# Fitting a nanobody to a bacterial four helix bundle protein

The site on this bacterial four helix bundle protein mixes greasy helical side chains with charged residues and exposed loop backbone. A binder has to cover the nonpolar surface without stranding polar groups away from water or a partner. Here the binder is a nanobody, followed through a ranked series of variants. All structures and outcomes are computed predictions, untested by experiment.

Target sequence: MGNKDIVDRTYSFALRVIKLVSSLPHNKVCEVIGGQLLRSGTSVGANMEEAQAAYSKKEFCNKIGISHKEARESNYWLRLLKDSGQVKAELIKNITSESEEIVKILFSIGKKSKMTVK

Starting nanobody: EVQLVESGGGLVKPGGSLRLSCAASGFTFSDYLMAWFRQAPGKEREFVSAIYDPGYIQYARSVKGRFTISRDNAKNSLYLQMNSLRAEDTAVYYCAASDDLWGPYSPEEYDYWGQGTLVTVSS

Computed backbone of the complex, before any changes:
Amino acid sequence: MGNKDIVDRTYSFALRVIKLVSSLPHNKVCEVIGGQLLRSGTSVGANMEEAQAAYSKKEFCNKIGISHKEARESNYWLRLLKDSGQVKAELIKNITSESEEIVKILFSIGKKSKMTVK
Amino acid sequence: EVQLVESGGGLVKPGGSLRLSCAASGFTFSDYLMAWFRQAPGKEREFVSAIYDPGYIQYARSVKGRFTISRDNAKNSLYLQMNSLRAEDTAVYYCAASDDLWGPYSPEEYDYWGQGTLVTVSS
Repeated sequence: MGNKDIVDRTYSFALRVIKLVSSLPHNKVCEVIGGQLLRSGTSVGANMEEAQAAYSKKEFCNKIGISHKEARESNYWLRLLKDSGQVKAELIKNITSESEEIVKILFSIGKKSKMTVK
Repeated sequence: EVQLVESGGGLVKPGGSLRLSCAASGFTFSDYLMAWFRQAPGKEREFVSAIYDPGYIQYARSVKGRFTISRDNAKNSLYLQMNSLRAEDTAVYYCAASDDLWGPYSPEEYDYWGQGTLVTVSS
């Protein structure tokens, strides 16, 4: 876990989001929240990929910042699914915890990167 | 004065393992992105792996699952554990340091370099 490539880690998170959303109960709440989570959860990795292709420090910082925001949004949707009783807490606990770790990591990368941009 | 000194290179058979070390001095080690690059004869220097902290680690696609980067900030040391070595891993391996997290694949973004340690993978 701690030695995993960050690009691979955000990709794996996207796959876990896809799997979770695919398994949600078929009701209006889960359709709407699941759709939001699917978009935000897959966007974390997509923006990380764009950061790897950046042509400048400014572009890199921008893409990391977006990835960070999407991770925070994903954590929010996961907590809503849990706290609304739509998914059993033990089934969503590990992916929610991973989203929290990804938020911390991306915040740290973004903060360090902004310091070196000036 | 900044110094990066690599060690641990040598001759190894295909499928074997080596552990490279890089001793750093002259800067605040924990503030720097540390990386390994390698250069095979007649080729350009290529990215192998980089680490800032446990949350920010990257590997070249060709070494994923075989190589593990790590660092010990208390000892100002960077490591590369190389397993399942192949003939194409034969190269001089360089330790590099940057105070910036962007562009980890690009040699020109690194401020400091070691002299390199030779790894030869041959029967």

Residues are numbered sequentially along each chain, without an antibody numbering scheme. At the start, the nanobody's CDR2 loop lies along the target's N-terminal segment, while CDR3 reaches target Ala54 to Phe60 and the helix bearing Ile109 and Lys112. Each step makes one or more replacements in the template, meaning the best design so far.

## The target's N-terminal segment and Gln52

The first step, I57Y in CDR2, is predicted to bind far worse. Binder Ile57 rests against target Asn3 and shares a main-chain hydrogen bond with target Ile6. The tyrosine variant cannot be placed reliably, so it is only an inference that a bulky ring disturbs this backbone pairing. The template is unchanged.

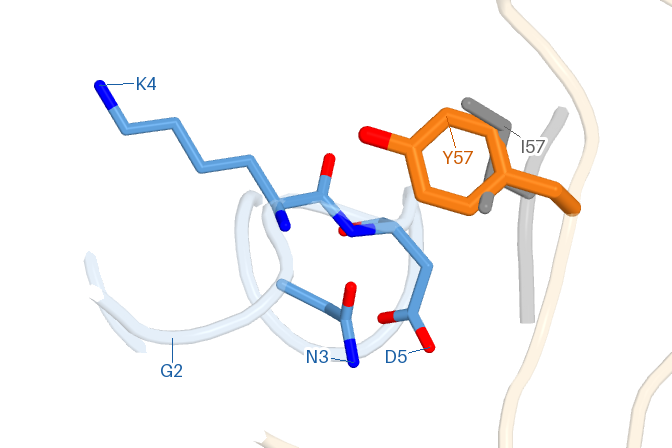
I57Y beside target Gly2 to Asp5, with the old side chain gray, the new one orange and target residues blue. Dashes in these pictures mark polar contacts in a single prediction; the text counts only contacts that most of the models share.

Y105T, in CDR3, ranks higher and becomes the template. The tyrosine only grazes target Gln52, and threonine makes no lasting contact, so the contacts do not explain the gain.

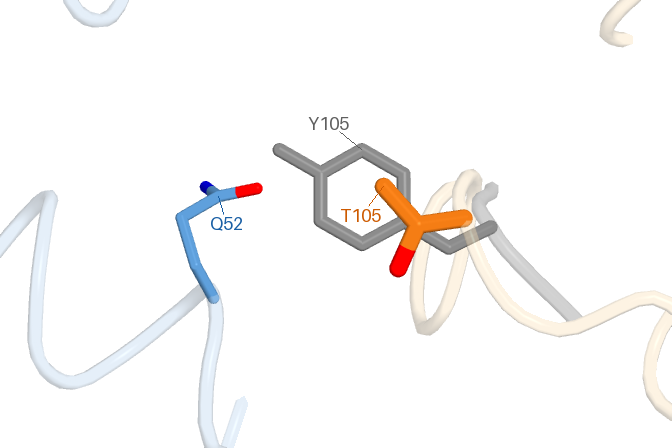
Y105T near target Gln52.

With Q58L in CDR2, the modelled interaction gets much stronger, and the replacement is kept. Glutamine hydrogen-bonds to target Gln52, whereas leucine lies against both Gln52 and target Ile6. Binder Tyr56 now supplies a hydrogen bond to Gln52, and binder Leu101 gains contact with target Phe60. The likely benefit is extra nonpolar packing that still leaves the target's amide with a partner.

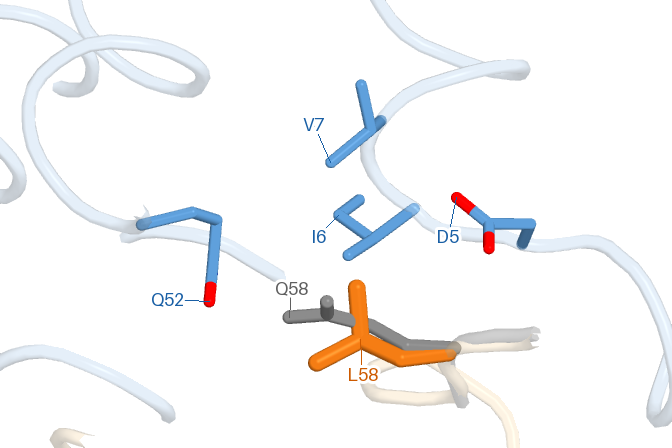
Q58L among target Asp5, Ile6, Val7 and Gln52.

## CDR3 between the target's Lys57 and Lys112

The next step combines S98K, W102F and T105Y and is predicted to improve binding, so all three enter the template. Binder Phe102 keeps tryptophan's contacts with target Tyr55, Ser56, Lys57 and Phe60 and also reaches Ala54, perhaps because the smaller ring settles more easily against this loop. Binder Lys98 has no stable partner, where serine brushed target Lys118, and the restored Tyr105 only skims target Val7 and Gln52.

Elsewhere, binder Asp53 gains a hydrogen bond to target Ser108, binder Asp99 a salt bridge to target Lys112, and framework Lys64 a contact with target Asp5. No single replacement can take the credit.

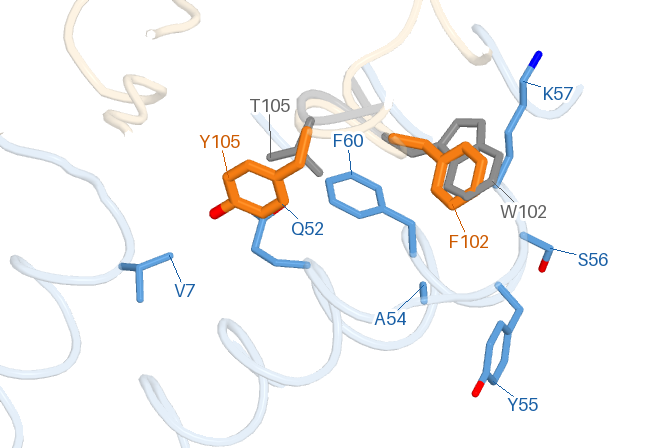
W102F and T105Y with target Val7, Gln52, Ala54 to Lys57 and Phe60.

D100N leaves the ranking about the same and is not kept. The neutral amide still touches target Thr116 but gives up the salt bridge to target Lys57. Neighboring binder Asp99 also trades its salt bridge with target Lys112 for a backbone hydrogen bond. These charge pairs seem to add little, as often happens where water competes for them.

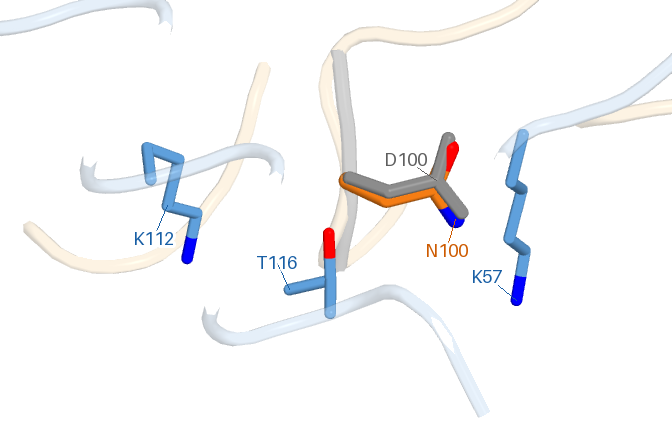
D100N with target Lys57, Lys112 and Thr116.

## The nonpolar surface around target Phe60 and Ile109

Together, Y56W, Y59F and L101Y are computed to be strongly unfavorable, and the template stands. Binder Trp56 adds target Met48 and Phe60 to its neighbors but loses the hydrogen bond to Gln52. Binder Phe59 keeps its backbone bond to target Asp5, and Tyr101 meets the same residues as leucine. The nanobody gains contacts at the target's N-terminus, while its Asp53 hydrogen bond and Asp99 salt bridge disappear. The larger rings may shift the whole binder, so touching more residues need not mean a better fit.

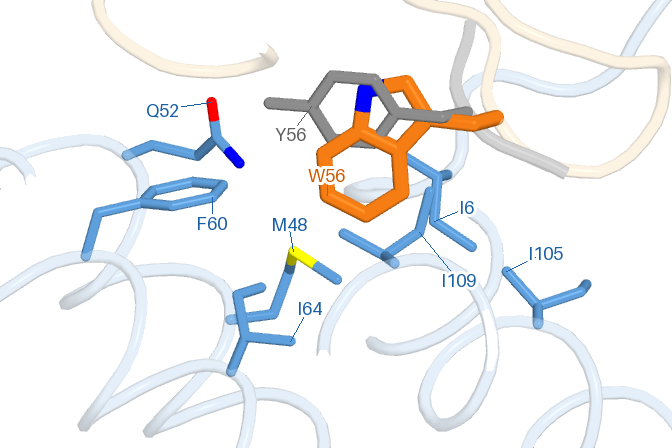
Y56W with target residues including Ile6, Met48, Gln52, Phe60 and Ile109.

The variant carrying Y56N, D99N and F102L ranks far lower and is set aside. In the template, Tyr56 covers target Ile6 and Ile109, Asp99 pairs with target Lys112, and Phe102 lies against the loop before target Phe60. Removing both rings and a charge plausibly costs too much, but the variant has no dependable bound arrangement to inspect.

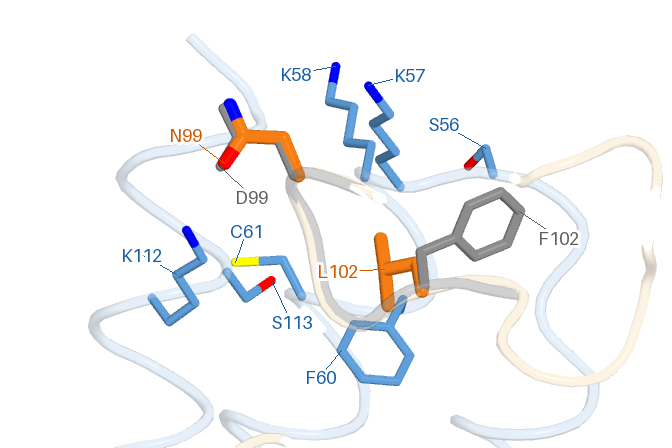
F102L and D99N laid onto the template's pose, with target Ser56, Lys57, Phe60 and Lys112 among the residues drawn.

D99E, D100M and L101I are predicted to impair binding severely, and none is retained. Binder Glu99 only brushes target Lys112, and Met100 keeps target Thr116 but cannot pair with Lys57. Binder Ile101 has leucine's partners, target Phe60, Ile109 and Lys112, yet the bond from binder Asp53 to target Ser108 is lost. Since D100N sheds both salt bridges at little cost, isoleucine's branching near the backbone is a reasonable suspect, though this step does not isolate it.

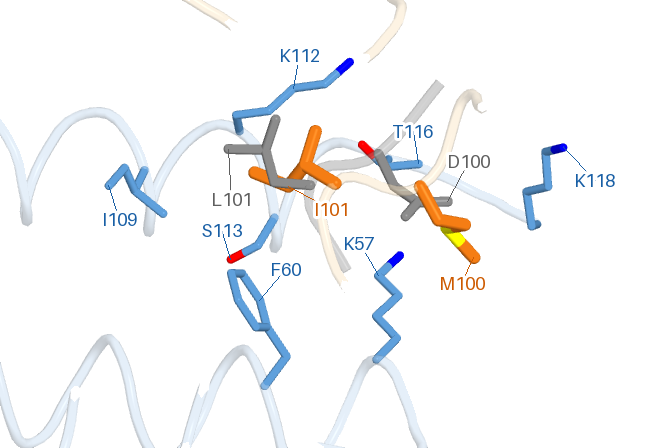
L101I and D100M near target Lys57, Phe60, Ile109, Lys112 and Thr116.

With P54S, G55I and L101W, the modelled interaction gets much weaker, so the template holds. Binder position 54 stays marginal, while Ile55 presses on target Ile105 and Ile109, which glycine hardly reaches. Binder Trp101 keeps leucine's partners, but the nanobody loses its Asp53 hydrogen bond and Asp99 salt bridge. Added bulk at 55 or 101 may prop the loops away from the helix.

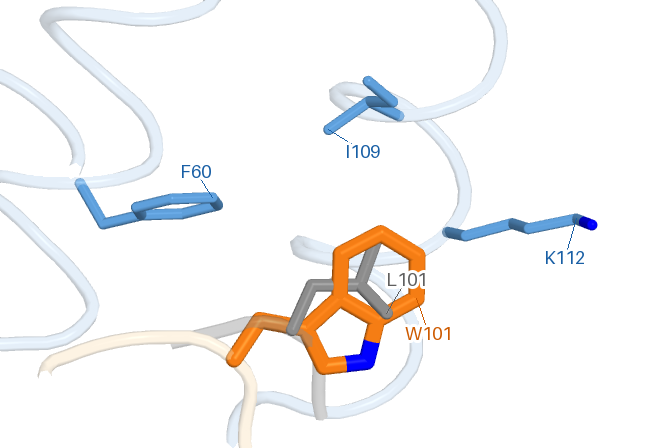
L101W against target Phe60, Ile109 and Lys112.

A step making Y56H, L101V and F102Y is predicted to bind much worse and is dropped. Binder His56 retains target Ile109 but loses Ile6 and Gln52, and the shorter Val101 exchanges target Ile109 for Ser113. Binder Tyr102 hydrogen-bonds to the backbone of target Tyr55 but leaves Ala54. The new polar bond apparently cannot offset thinner coverage of the target's isoleucines.

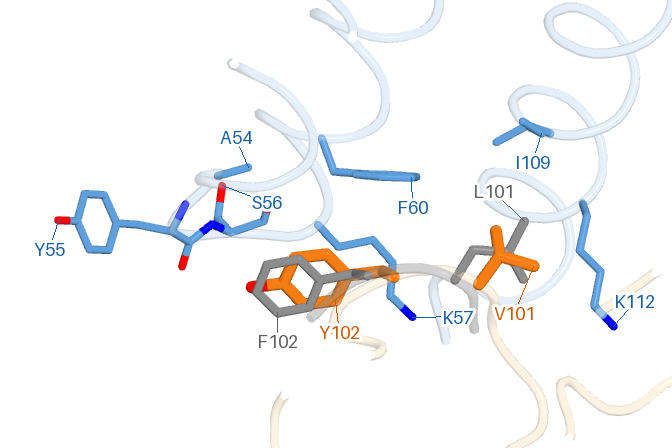
F102Y and L101V with target Ala54 to Lys57, Phe60, Ile109 and Lys112.

## From target Ile6 across to the C-terminal tail

Y56F, L58Q and D99K together rank far below the template, which stays. Binder Phe56 lacks the hydroxyl that bonds to target Gln52. Binder Gln58 takes over that partner, but neither position now touches target Ile6. Binder Lys99 puts a positive charge near target Lys112 and makes only a backbone bond to it. Undoing the favorable Q58L probably explains part of the loss.

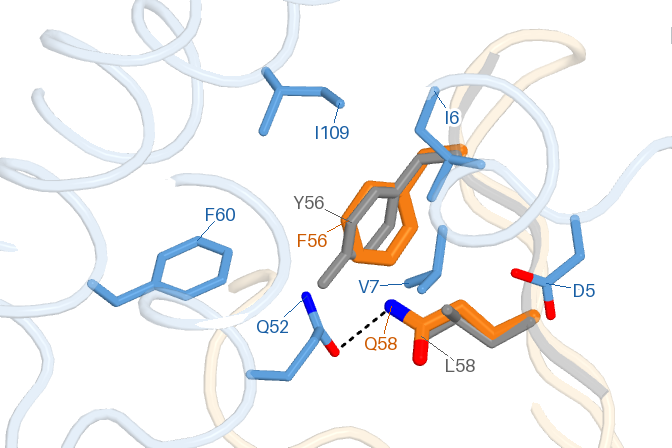
Y56F and L58Q near target Ile6, Gln52, Phe60 and Ile109.

D99W is computed to be roughly neutral and is not adopted. Tryptophan replaces the salt bridge to target Lys112 with a backbone hydrogen bond and leans on target Val117 and Lys118, while binder Asp100 loses target Thr116. The gains and losses may cancel, and position 99 appears not to need a negative charge.

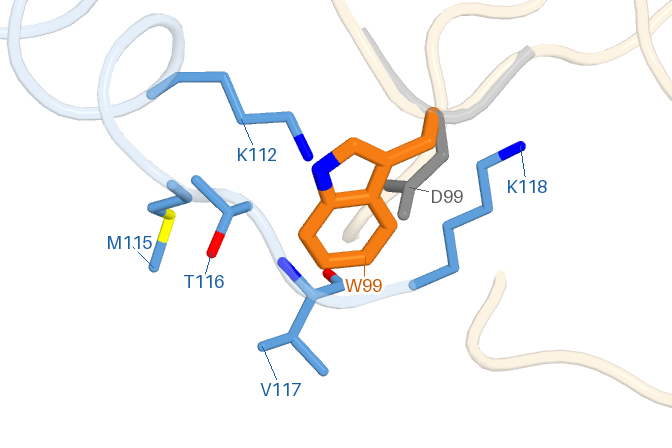
D99W beside target Lys112 and Met115 to Lys118.

Y56A alone is predicted to weaken binding greatly, so tyrosine remains. Alanine still touches target Ile109 but reaches neither Ile6 nor Gln52. Binder Tyr105 picks up a hydrogen bond to target Gln52 without rescuing the variant. This is the most direct evidence that the ring and hydroxyl of Tyr56, taken together, matter.

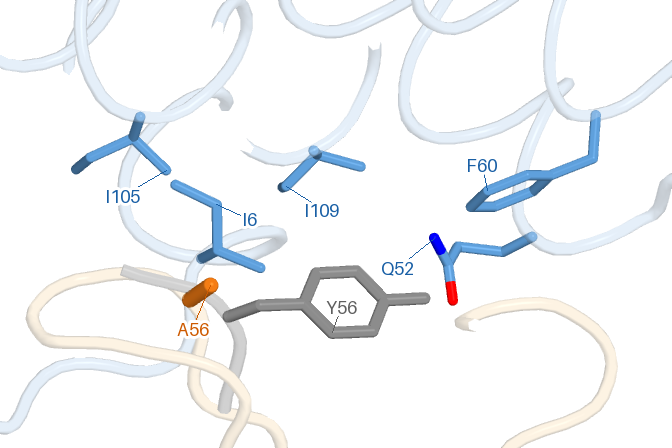
Y56A with target Ile6, Gln52, Phe60, Ile105 and Ile109.

Combining G55N, Y56F and L101Y is computed to be highly unfavorable, and the template is retained. Binder Asn55 sets a polar amide against target Ile105. Binder Phe56 keeps target Ile6 and Ile109 but cannot bond to Gln52. Binder Tyr101 preserves leucine's contacts, yet the Asp53 hydrogen bond and Asp99 salt bridge vanish, as in the other variants with a ring at 101. That pattern suggests crowding, although the accompanying replacements could also be responsible.

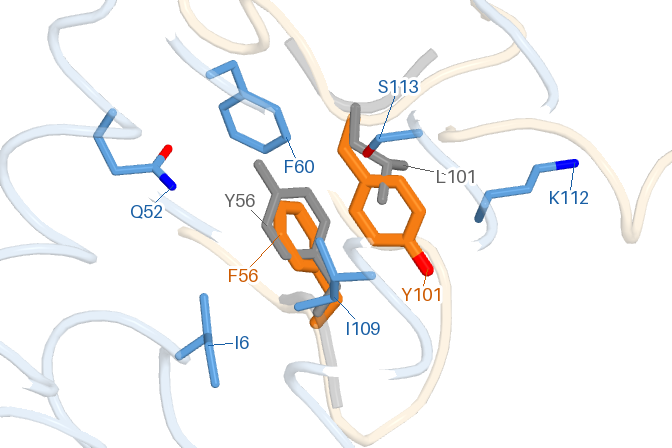
L101Y and Y56F near target Ile6, Gln52, Phe60, Ile109 and Lys112.

## The edges near target Val7 and Asn3

Y105F makes no appreciable difference to predicted binding and is not carried forward. Phenylalanine rests on target Gln52, where tyrosine only skims it and Val7. The hydroxyl at this peripheral position seems dispensable.

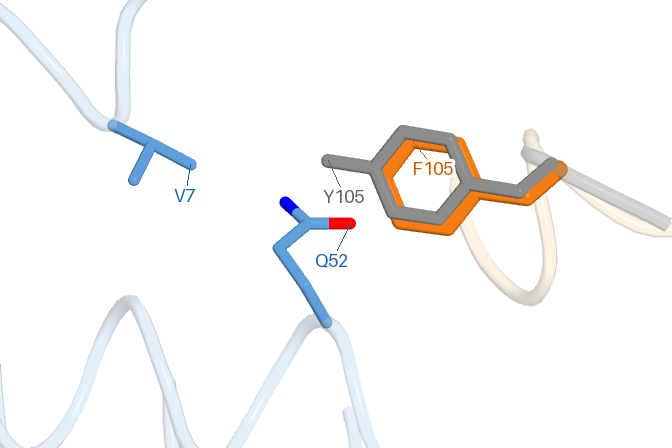
Y105F beside target Val7 and Gln52.

With D31S, I57F and D100Q, the design ranks much lower and is discarded. Binder Ser31, in CDR1, keeps the backbone bond to target Lys112, while Gln100 loses the salt bridge and scarcely reaches target Lys57. Binder Phe57 holds its main-chain bond to target Ile6 and spreads from Asn3 onto Lys4 and Asp5. However, binder Leu58, Lys64 and Thr68 lose their packing against target Ile6, Asp5 and Asn3, respectively. Read alongside I57Y, this suggests that a ring at 57 unsettles its neighbors.

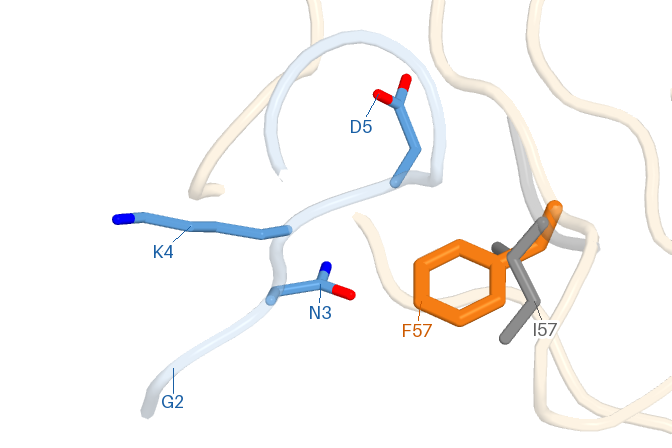
I57F beside target Gly2 to Asp5.

## The whole interface

The best design overall is the template formed by the S98K, W102F and T105Y step. It differs from the start by Q58L, S98K and W102F, since position 105 has returned to tyrosine. It is predicted to bind far better than the start, with a confidently modelled interface.

Final nanobody: EVQLVESGGGLVKPGGSLRLSCAASGFTFSDYLMAWFRQAPGKEREFVSAIYDPGYILYARSVKGRFTISRDNAKNSLYLQMNSLRAEDTAVYYCAAKDDLFGPYSPEEYDYWGQGTLVTVSS

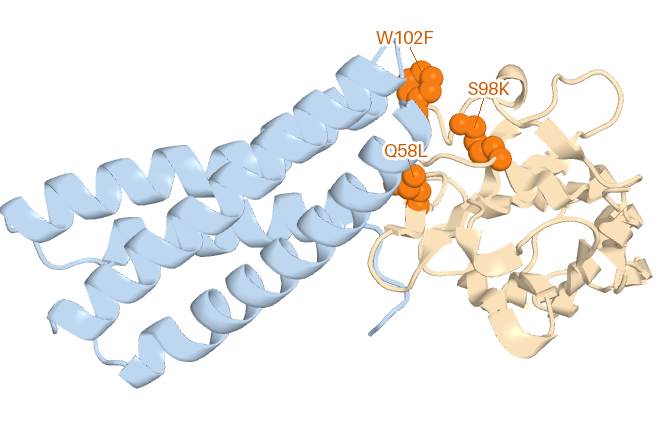
The final complex, with the target pale blue, the binder pale orange and the side chains changed by Q58L, S98K and W102F as orange spheres.

The predictions favor a binder that covers target Ile6, Phe60 and Ile109 with well-fitted hydrophobic side chains. In CDR2, that means leucine at 58 and tyrosine at 56, whose hydroxyl can also satisfy target Gln52. Between them, Ile57 pairs its backbone with the target's N-terminal segment. In CDR3, they favor leucine at 101 and phenylalanine at 102, though that evidence comes from combined replacements.

The salt bridges from binder positions 99 and 100 and the hydroxyl at 105 appear negotiable. The predictions argue against shrinking Tyr56, restoring glutamine at 58 or putting a ring at 57. Less directly, they also disfavor other substitutes for Tyr56, a side chain at Gly55 and any of the tested changes to the size or shape of Leu101.